Substitutions in a minibinder against a PRD domain-containing protein

The target is a PRD domain-containing protein from Bacillota, possibly a single domain of it: MKVIKNINNNVSLCMDSTGREVIAFGKGIGFIKPPHEISLGKVERTFYNINEFDFEVIKNIPVSVMKAAIRIVDEVESNLNITLMSTTTIALADHINFAIKRQKKAISLDLTLQEDIKQTYRAEMDEAYKAIEIINKETNIMLDKKEAATIALHFINNQIDEEKSRQNISEDIIQDSICIIESEFGVSINKKSFNYSRFVTHMNYLLRRSLKDSQIQSSNSDFFEKVKEEHPITYKCTVEINQLFRERLGIELNDEENLYFMLHVNRLYSRDLEVN

The starting design is a 93-residue minibinder: RSRDEPDSRLFRLLFKLYYKLKREVEEFPDSSDPAFELFRDLFQRMDRYLDVYEKNKHRFSDDEMTSFLNRLSFYLIELFELLILMREQRRRR

Predicted structure:
Amino acid sequence: MKVIKNINNNVSLCMDSTGREVIAFGKGIGFIKPPHEISLGKVERTFYNINEFDFEVIKNIPVSVMKAAIRIVDEVESNLNITLMSTTTIALADHINFAIKRQKKAISLDLTLQEDIKQTYRAEMDEAYKAIEIINKETNIMLDKKEAATIALHFINNQIDEEKSRQNISEDIIQDSICIIESEFGVSINKKSFNYSRFVTHMNYLLRRSLKDSQIQSSNSDFFEKVKEEHPITYKCTVEINQLFRERLGIELNDEENLYFMLHVNRLYSRDLEVN
Amino acid sequence: RSRDEPDSRLFRLLFKLYYKLKREVEEFPDSSDPAFELFRDLFQRMDRYLDVYEKNKHRFSDDEMTSFLNRLSFYLIELFELLILMREQRRRR
Repeated sequence: MKVIKNINNNVSLCMDSTGREVIAFGKGIGFIKPPHEISLGKVERTFYNINEFDFEVIKNIPVSVMKAAIRIVDEVESNLNITLMSTTTIALADHINFAIKRQKKAISLDLTLQEDIKQTYRAEMDEAYKAIEIINKETNIMLDKKEAATIALHFINNQIDEEKSRQNISEDIIQDSICIIESEFGVSINKKSFNYSRFVTHMNYLLRRSLKDSQIQSSNSDFFEKVKEEHPITYKCTVEINQLFRERLGIELNDEENLYFMLHVNRLYSRDLEVN
Repeated sequence: RSRDEPDSRLFRLLFKLYYKLKREVEEFPDSSDPAFELFRDLFQRMDRYLDVYEKNKHRFSDDEMTSFLNRLSFYLIELFELLILMREQRRRR
């Protein structure tokens, strides 16, 4: 990563190996005249694709405040085992800087919802009290502990819900798979049935395993020729749904996964034609 | 997230509150109060941030929209709590 331009003593515009612009932050990073390779020992954080407002924040915020925000985000993510949005560090630094300005005027915010936050988000509040200690160490300011509630809101509202995001993708793929089955068999599937619930559970298992873990190895390639001959419509559904997995997730189901899938498809068709 | 999601609806109400409170602060007769510097700084940053939003909102991904709404909600909370505190201090005088 090469420094192209020093913006100030603590901020440099760099270019990565793919030709993308990156903002590097670190105390004293701007002392060496560009062009040169970045001094890795001085880099505290890098930022890609930041908007013009956040660039102005990084340029003008005290180095001690940015260092505090970086440490706070790293500790919160580690201690709570969460991921915060990439913009959280800059947003938190902006908030801390304004809180310091208020403290210098003897003004401290006492968030009216503080007790509700303490009761509902105790872990985030505990991290916010630790964050105040980090701020006080880095900046030599004595922030009032009443500021903890507004700091905790940055942790609460900026958490990335990776499980929810994956669940939404899974639901879309499952719905499209159901539509394929309904179209190929000329039926309407009862989404309240036990067989539908089991199909959805199995689909969610396959989606999670294929994205995270090694696939189950299958040595029996002849299974499909036999199932294809005996269950041609079920096989056709399986091929179409495999195409869907390939196109949207870039994954391949192995022979054993496809066999389990075809059994569930065939069972869903046969059983969901019943009249309750 | 859609702009019509529950958070988006709350944000639109707080956005209307922002312009109402901004007008009230700008009409205060005593602009020498030390808190006015804090209000002016906050208004400048909020107005700048809203300008970036207006220029770019048609290109925002769902994640970028969420990040924008979260940041603006933090500014609005800060503005509202600061105004409450300043109203209470004036009442005690």

Every structure and outcome here is predicted, and none rests on a binding measurement.

What happens when the starting binder receives E37Y and E81Q together?

Prediction: The design binds much more weakly. In the parent, E37 on helix 2 forms a salt bridge with target K105, and E81 on helix 3 lies against target L109 and L111. Tyrosine cannot keep that charge pairing, a plausible cost, but the design has no reliable pose and the substitutions cannot be judged separately.

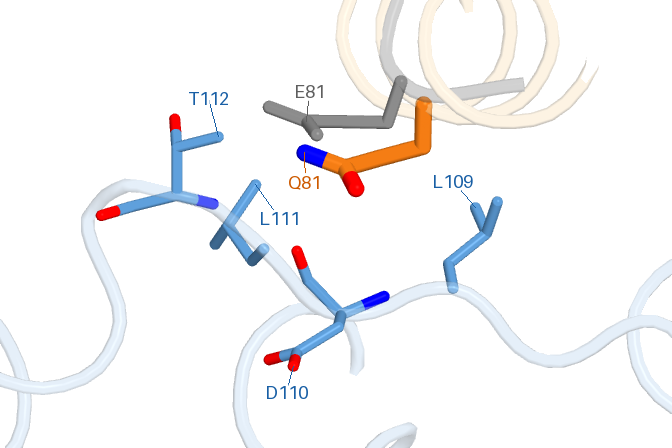
E81Q on the parent's pose near target L109, D110, L111 and T112, with the old side chain gray, the new one orange and the target's residues blue. Here and below, any dashes link polar atoms that lie close in one sampled model; the text counts only contacts that most of the models share.

How does the binder respond to L38W on helix 2?

Prediction: Affinity decreases sharply. The parent's leucine nestles among target F98, K101, R102 and K105. Tryptophan may be too bulky for this space, though no dependable pose emerges to show it.

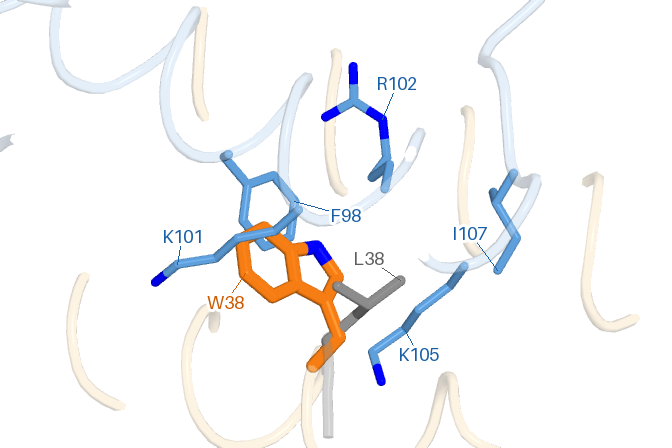
L38W on the parent's pose, with target F98, K101, R102, K105 and I107.

What comes of pairing V52F with E81Q?

Prediction: This design binds more tightly, and it becomes the parent. Binder F52, on helix 2, meets target N51, E52 and F53 as valine did, but offers a broader, aromatic surface. Binder Q81 keeps target L109 while losing L111, and removes a negative charge near target D110. Elsewhere, binder R48 loses its salt bridge to target E56. Either substitution could account for the gain, and E81Q's presence here casts suspicion on E37Y in the first design.

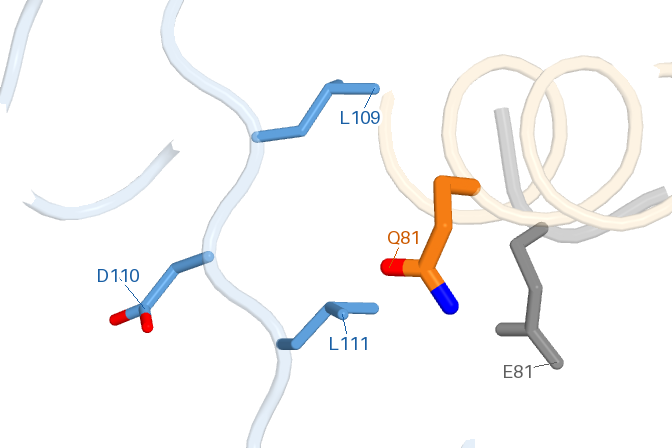
E81Q near target L109, D110 and L111, with the old binder overlaid on the new pose.

What does E78Q do on the binder's helix 3?

Prediction: Affinity increases, and the substitution is carried forward. The glutamate rests on target F98 and forms a salt bridge with R102. Glutamine holds R102 through a hydrogen bond and lies against target H95 and L109 instead. A neutral amide may suit this partly greasy site because it costs less to shield from water than a charge does.

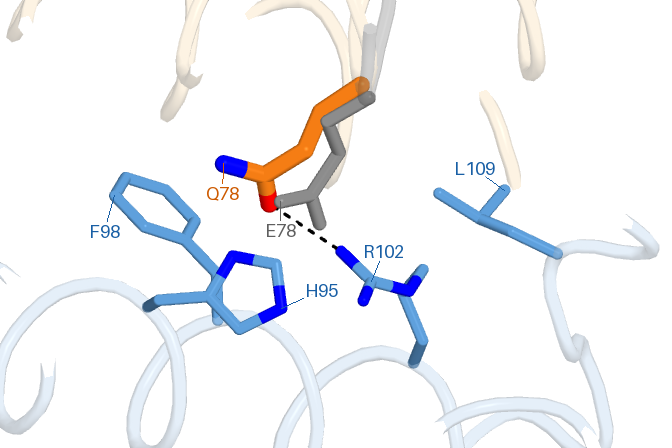
E78Q with target H95, F98, R102 and L109.

And if the binder takes Y49N on helix 2?

Prediction: Binding is far weaker. Asparagine still reaches target F53, as tyrosine does, but a small polar group probably covers that ring poorly. Binder Q78 also loses target L109. New contacts from binder D41, S67 and R71 to target F98, T87 and F53, respectively, do not make up the difference.

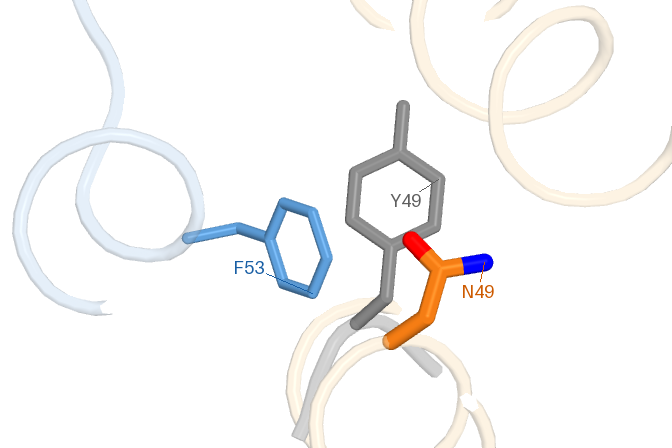
Y49N beside target F53.

What is the effect of D63E on helix 3?

Prediction: Affinity is essentially unchanged, so the parent stays. The aspartate has no lasting contact with the target, and the longer glutamate only grazes target M85. The charge is the same, and the added reach appears to offer little.

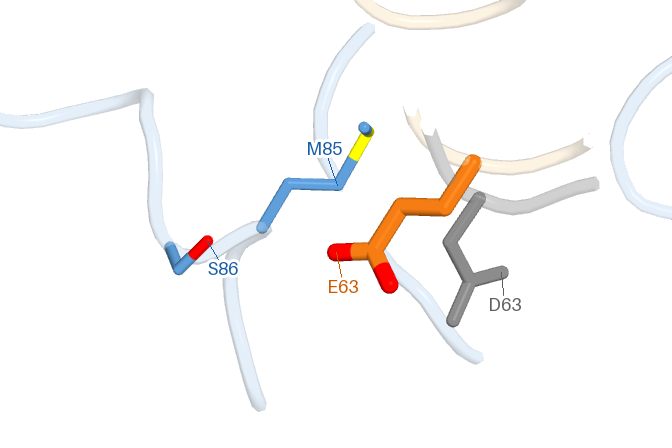
D63E near target M85 and S86.

How do Y49W and I77V fare together?

Prediction: The design binds more weakly. Binder W49 still lies against target F53, while position 77 on helix 3 stays marginal, brushing target L111 and T150 in place of T150 and L153. The pose moves: binder R45 loses its packing on target F53 and F98 and nears the like charge of K101, and binder E37 no longer packs against target K105. Binder L38 and Q78 gain contact with target F98. The larger ring may force this rearrangement, but I77V could share the blame.

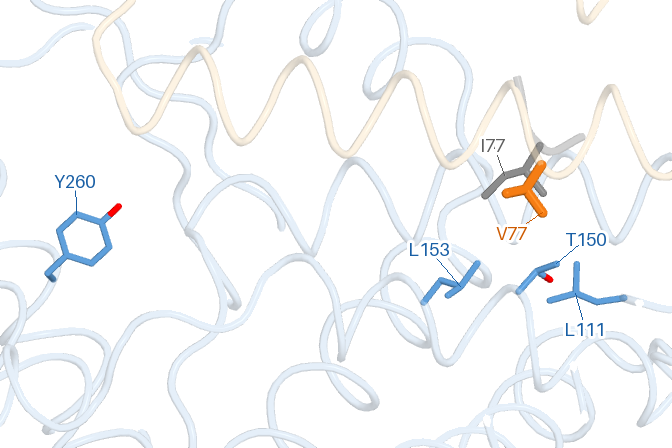
I77V with target L111, T150, L153 and Y260.

What follows from P6R on the binder's helix 1?

Prediction: The design binds about as tightly as the parent and is not kept. Proline makes no regular target contact. The pose shifts, and arginine just reaches target E247 and R248, probably too lightly for either charge to matter.

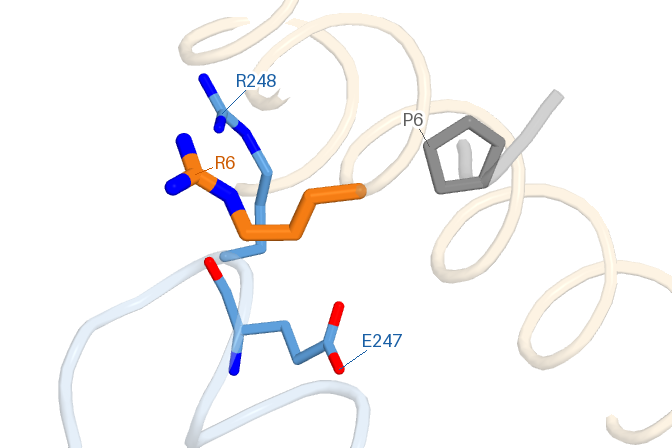
P6R near target E247 and R248, with the old binder overlaid on the new pose.

What if L10V is combined with L82R?

Prediction: There is a large decrease in affinity. Binder L10 on helix 1 has no stable target contact, whereas L82 on helix 3 sits against target L109. Arginine would bring a charge to that hydrophobic contact, and valine, a poorer helix former, could unsettle the binder's fold. With no trustworthy pose, both explanations remain open.

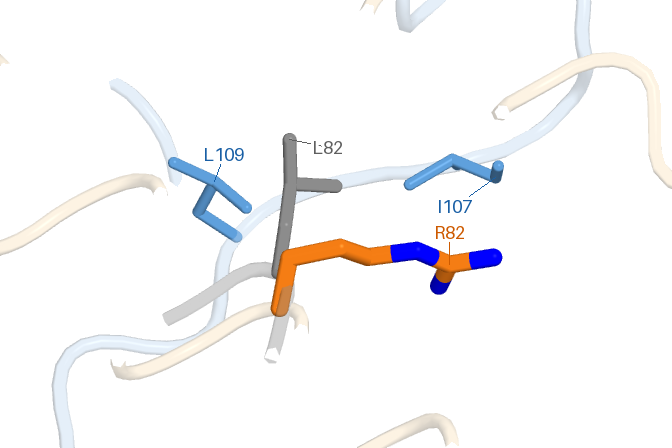
L82R on the parent's pose, with target I107 and L109.

Where does L17F on helix 1 leave the binder?

Prediction: Affinity stays about level, and the parent is retained. Leucine has no consistent target partner, while phenylalanine meets target F223, and binder R45 picks up target V57. These added contacts bring no evident benefit.

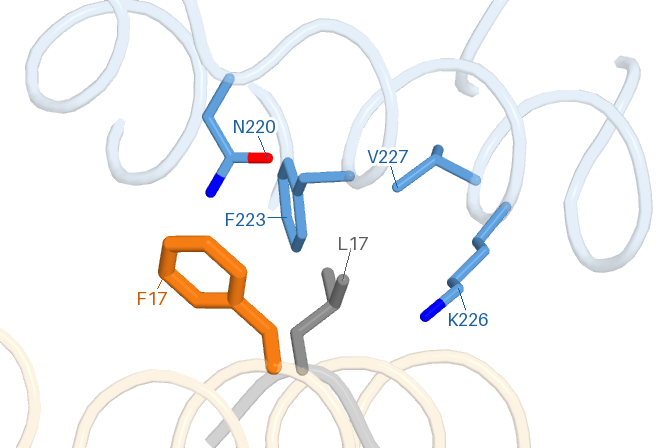
L17F with target N220, F223, K226 and V227.

What results from making F52L and N70Q at once?

Prediction: This design binds far more weakly, and no pose can be assigned with confidence. In the parent, binder F52 rests against target N51 and F53, and N70 on helix 3 hydrogen-bonds to target N158 and the backbone of N157. Leucine gives up the aromatic ring, and glutamine's extra length could misplace the amide. Either change, or both, may be responsible.

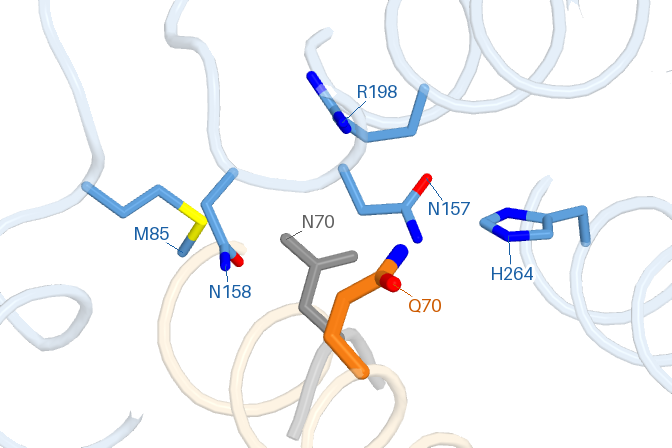
N70Q with target M85, N157, N158, R198 and H264.

How does the binder do with L17Y?

Prediction: Affinity hardly changes, and the parent stands. Like leucine, tyrosine finds no persistent target contact. The pose shifts, with binder R45 meeting target V57 and binder N56 hydrogen-bonding to target E52. Similar outcomes for leucine, phenylalanine and tyrosine suggest that position 17 contributes little.

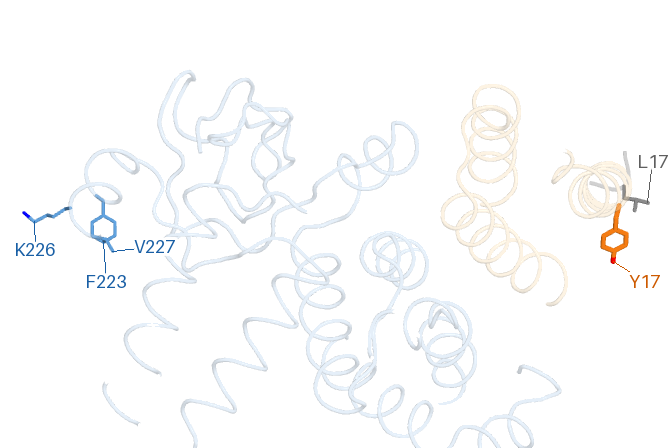
L17Y near target F223, K226 and V227.

What about L14I, also on helix 1?

Prediction: Binding is much the same, so the substitution is left behind. Isoleucine settles against target L259 and L263, where leucine has no sustained contact. The hydrophobic pairing is chemically reasonable, but this surface seems to add little.

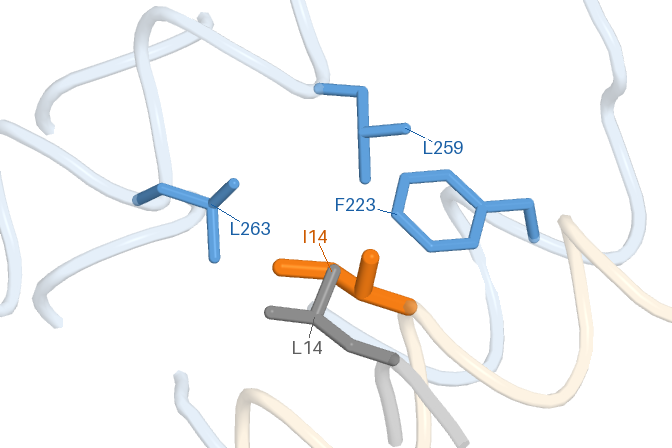
L14I with target F223, L259 and L263.

What does F68S on helix 3 bring?

Prediction: The design binds more tightly and replaces the parent. Neither the bulky phenylalanine nor the small, polar serine keeps in touch with the target, so the contacts do not explain the gain. An indirect effect on how the binder's helices sit is possible.

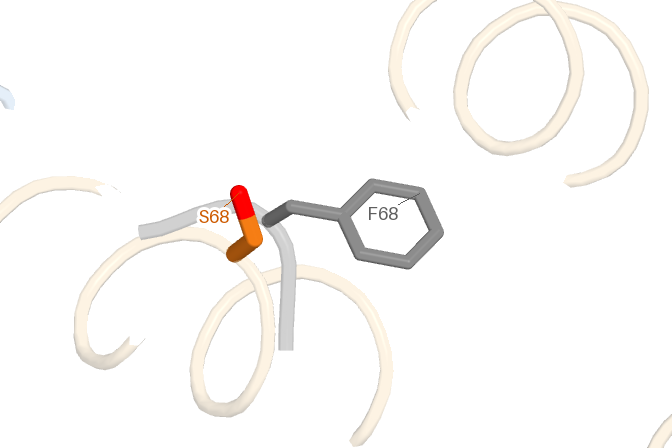
F68S, with no target residue close enough to be drawn.

The best design overall carries V52F, F68S, E78Q and E81Q, and is predicted to bind much more tightly than the starting design: RSRDEPDSRLFRLLFKLYYKLKREVEEFPDSSDPAFELFRDLFQRMDRYLDFYEKNKHRFSDDEMTSSLNRLSFYLIQLFQLLILMREQRRRR

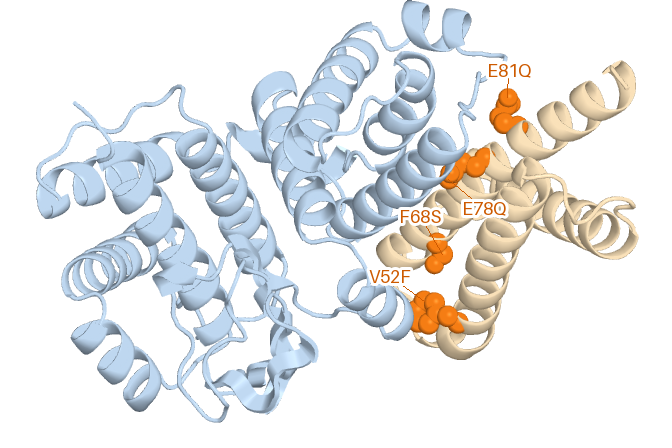
The whole final complex, with the target pale blue, the binder pale orange and the side chains that differ from the start as orange spheres.

What does this target want from a binder?

The predictions favor an interface carried by binder helices 2 and 3. Target F53 is met by aromatic side chains at binder Y49, F52 and Y75. Binder leucines supply hydrophobic packing: L38 beside target K101, R102 and K105, L42 on F98, and L82 and L85 on the loop residues L109 and I107. Binder F74 covers target L153, H154 and N157.

The modelled salt bridges pair binder E37 with target K105, binder R45 with target D94, and binder R71 with target D54. Binder S67 hydrogen-bonds to target T87, and binder N70 to target N157 and N158. Neutral glutamine is favored at binder position 78, by target H95 and R102, and it suits position 81, although its separate contribution there is unknown. Serine is preferred to phenylalanine at position 68 for reasons that remain unclear.

The predictions argue against tryptophan at binder position 38 and asparagine at 49. E37Y, Y49W, I77V, L10V, L82R, F52L and N70Q call for caution, though each appears only as half of an unfavorable pair. Extra contacts from binder positions 6, 14, 17 and 63 leave predicted affinity about where it was.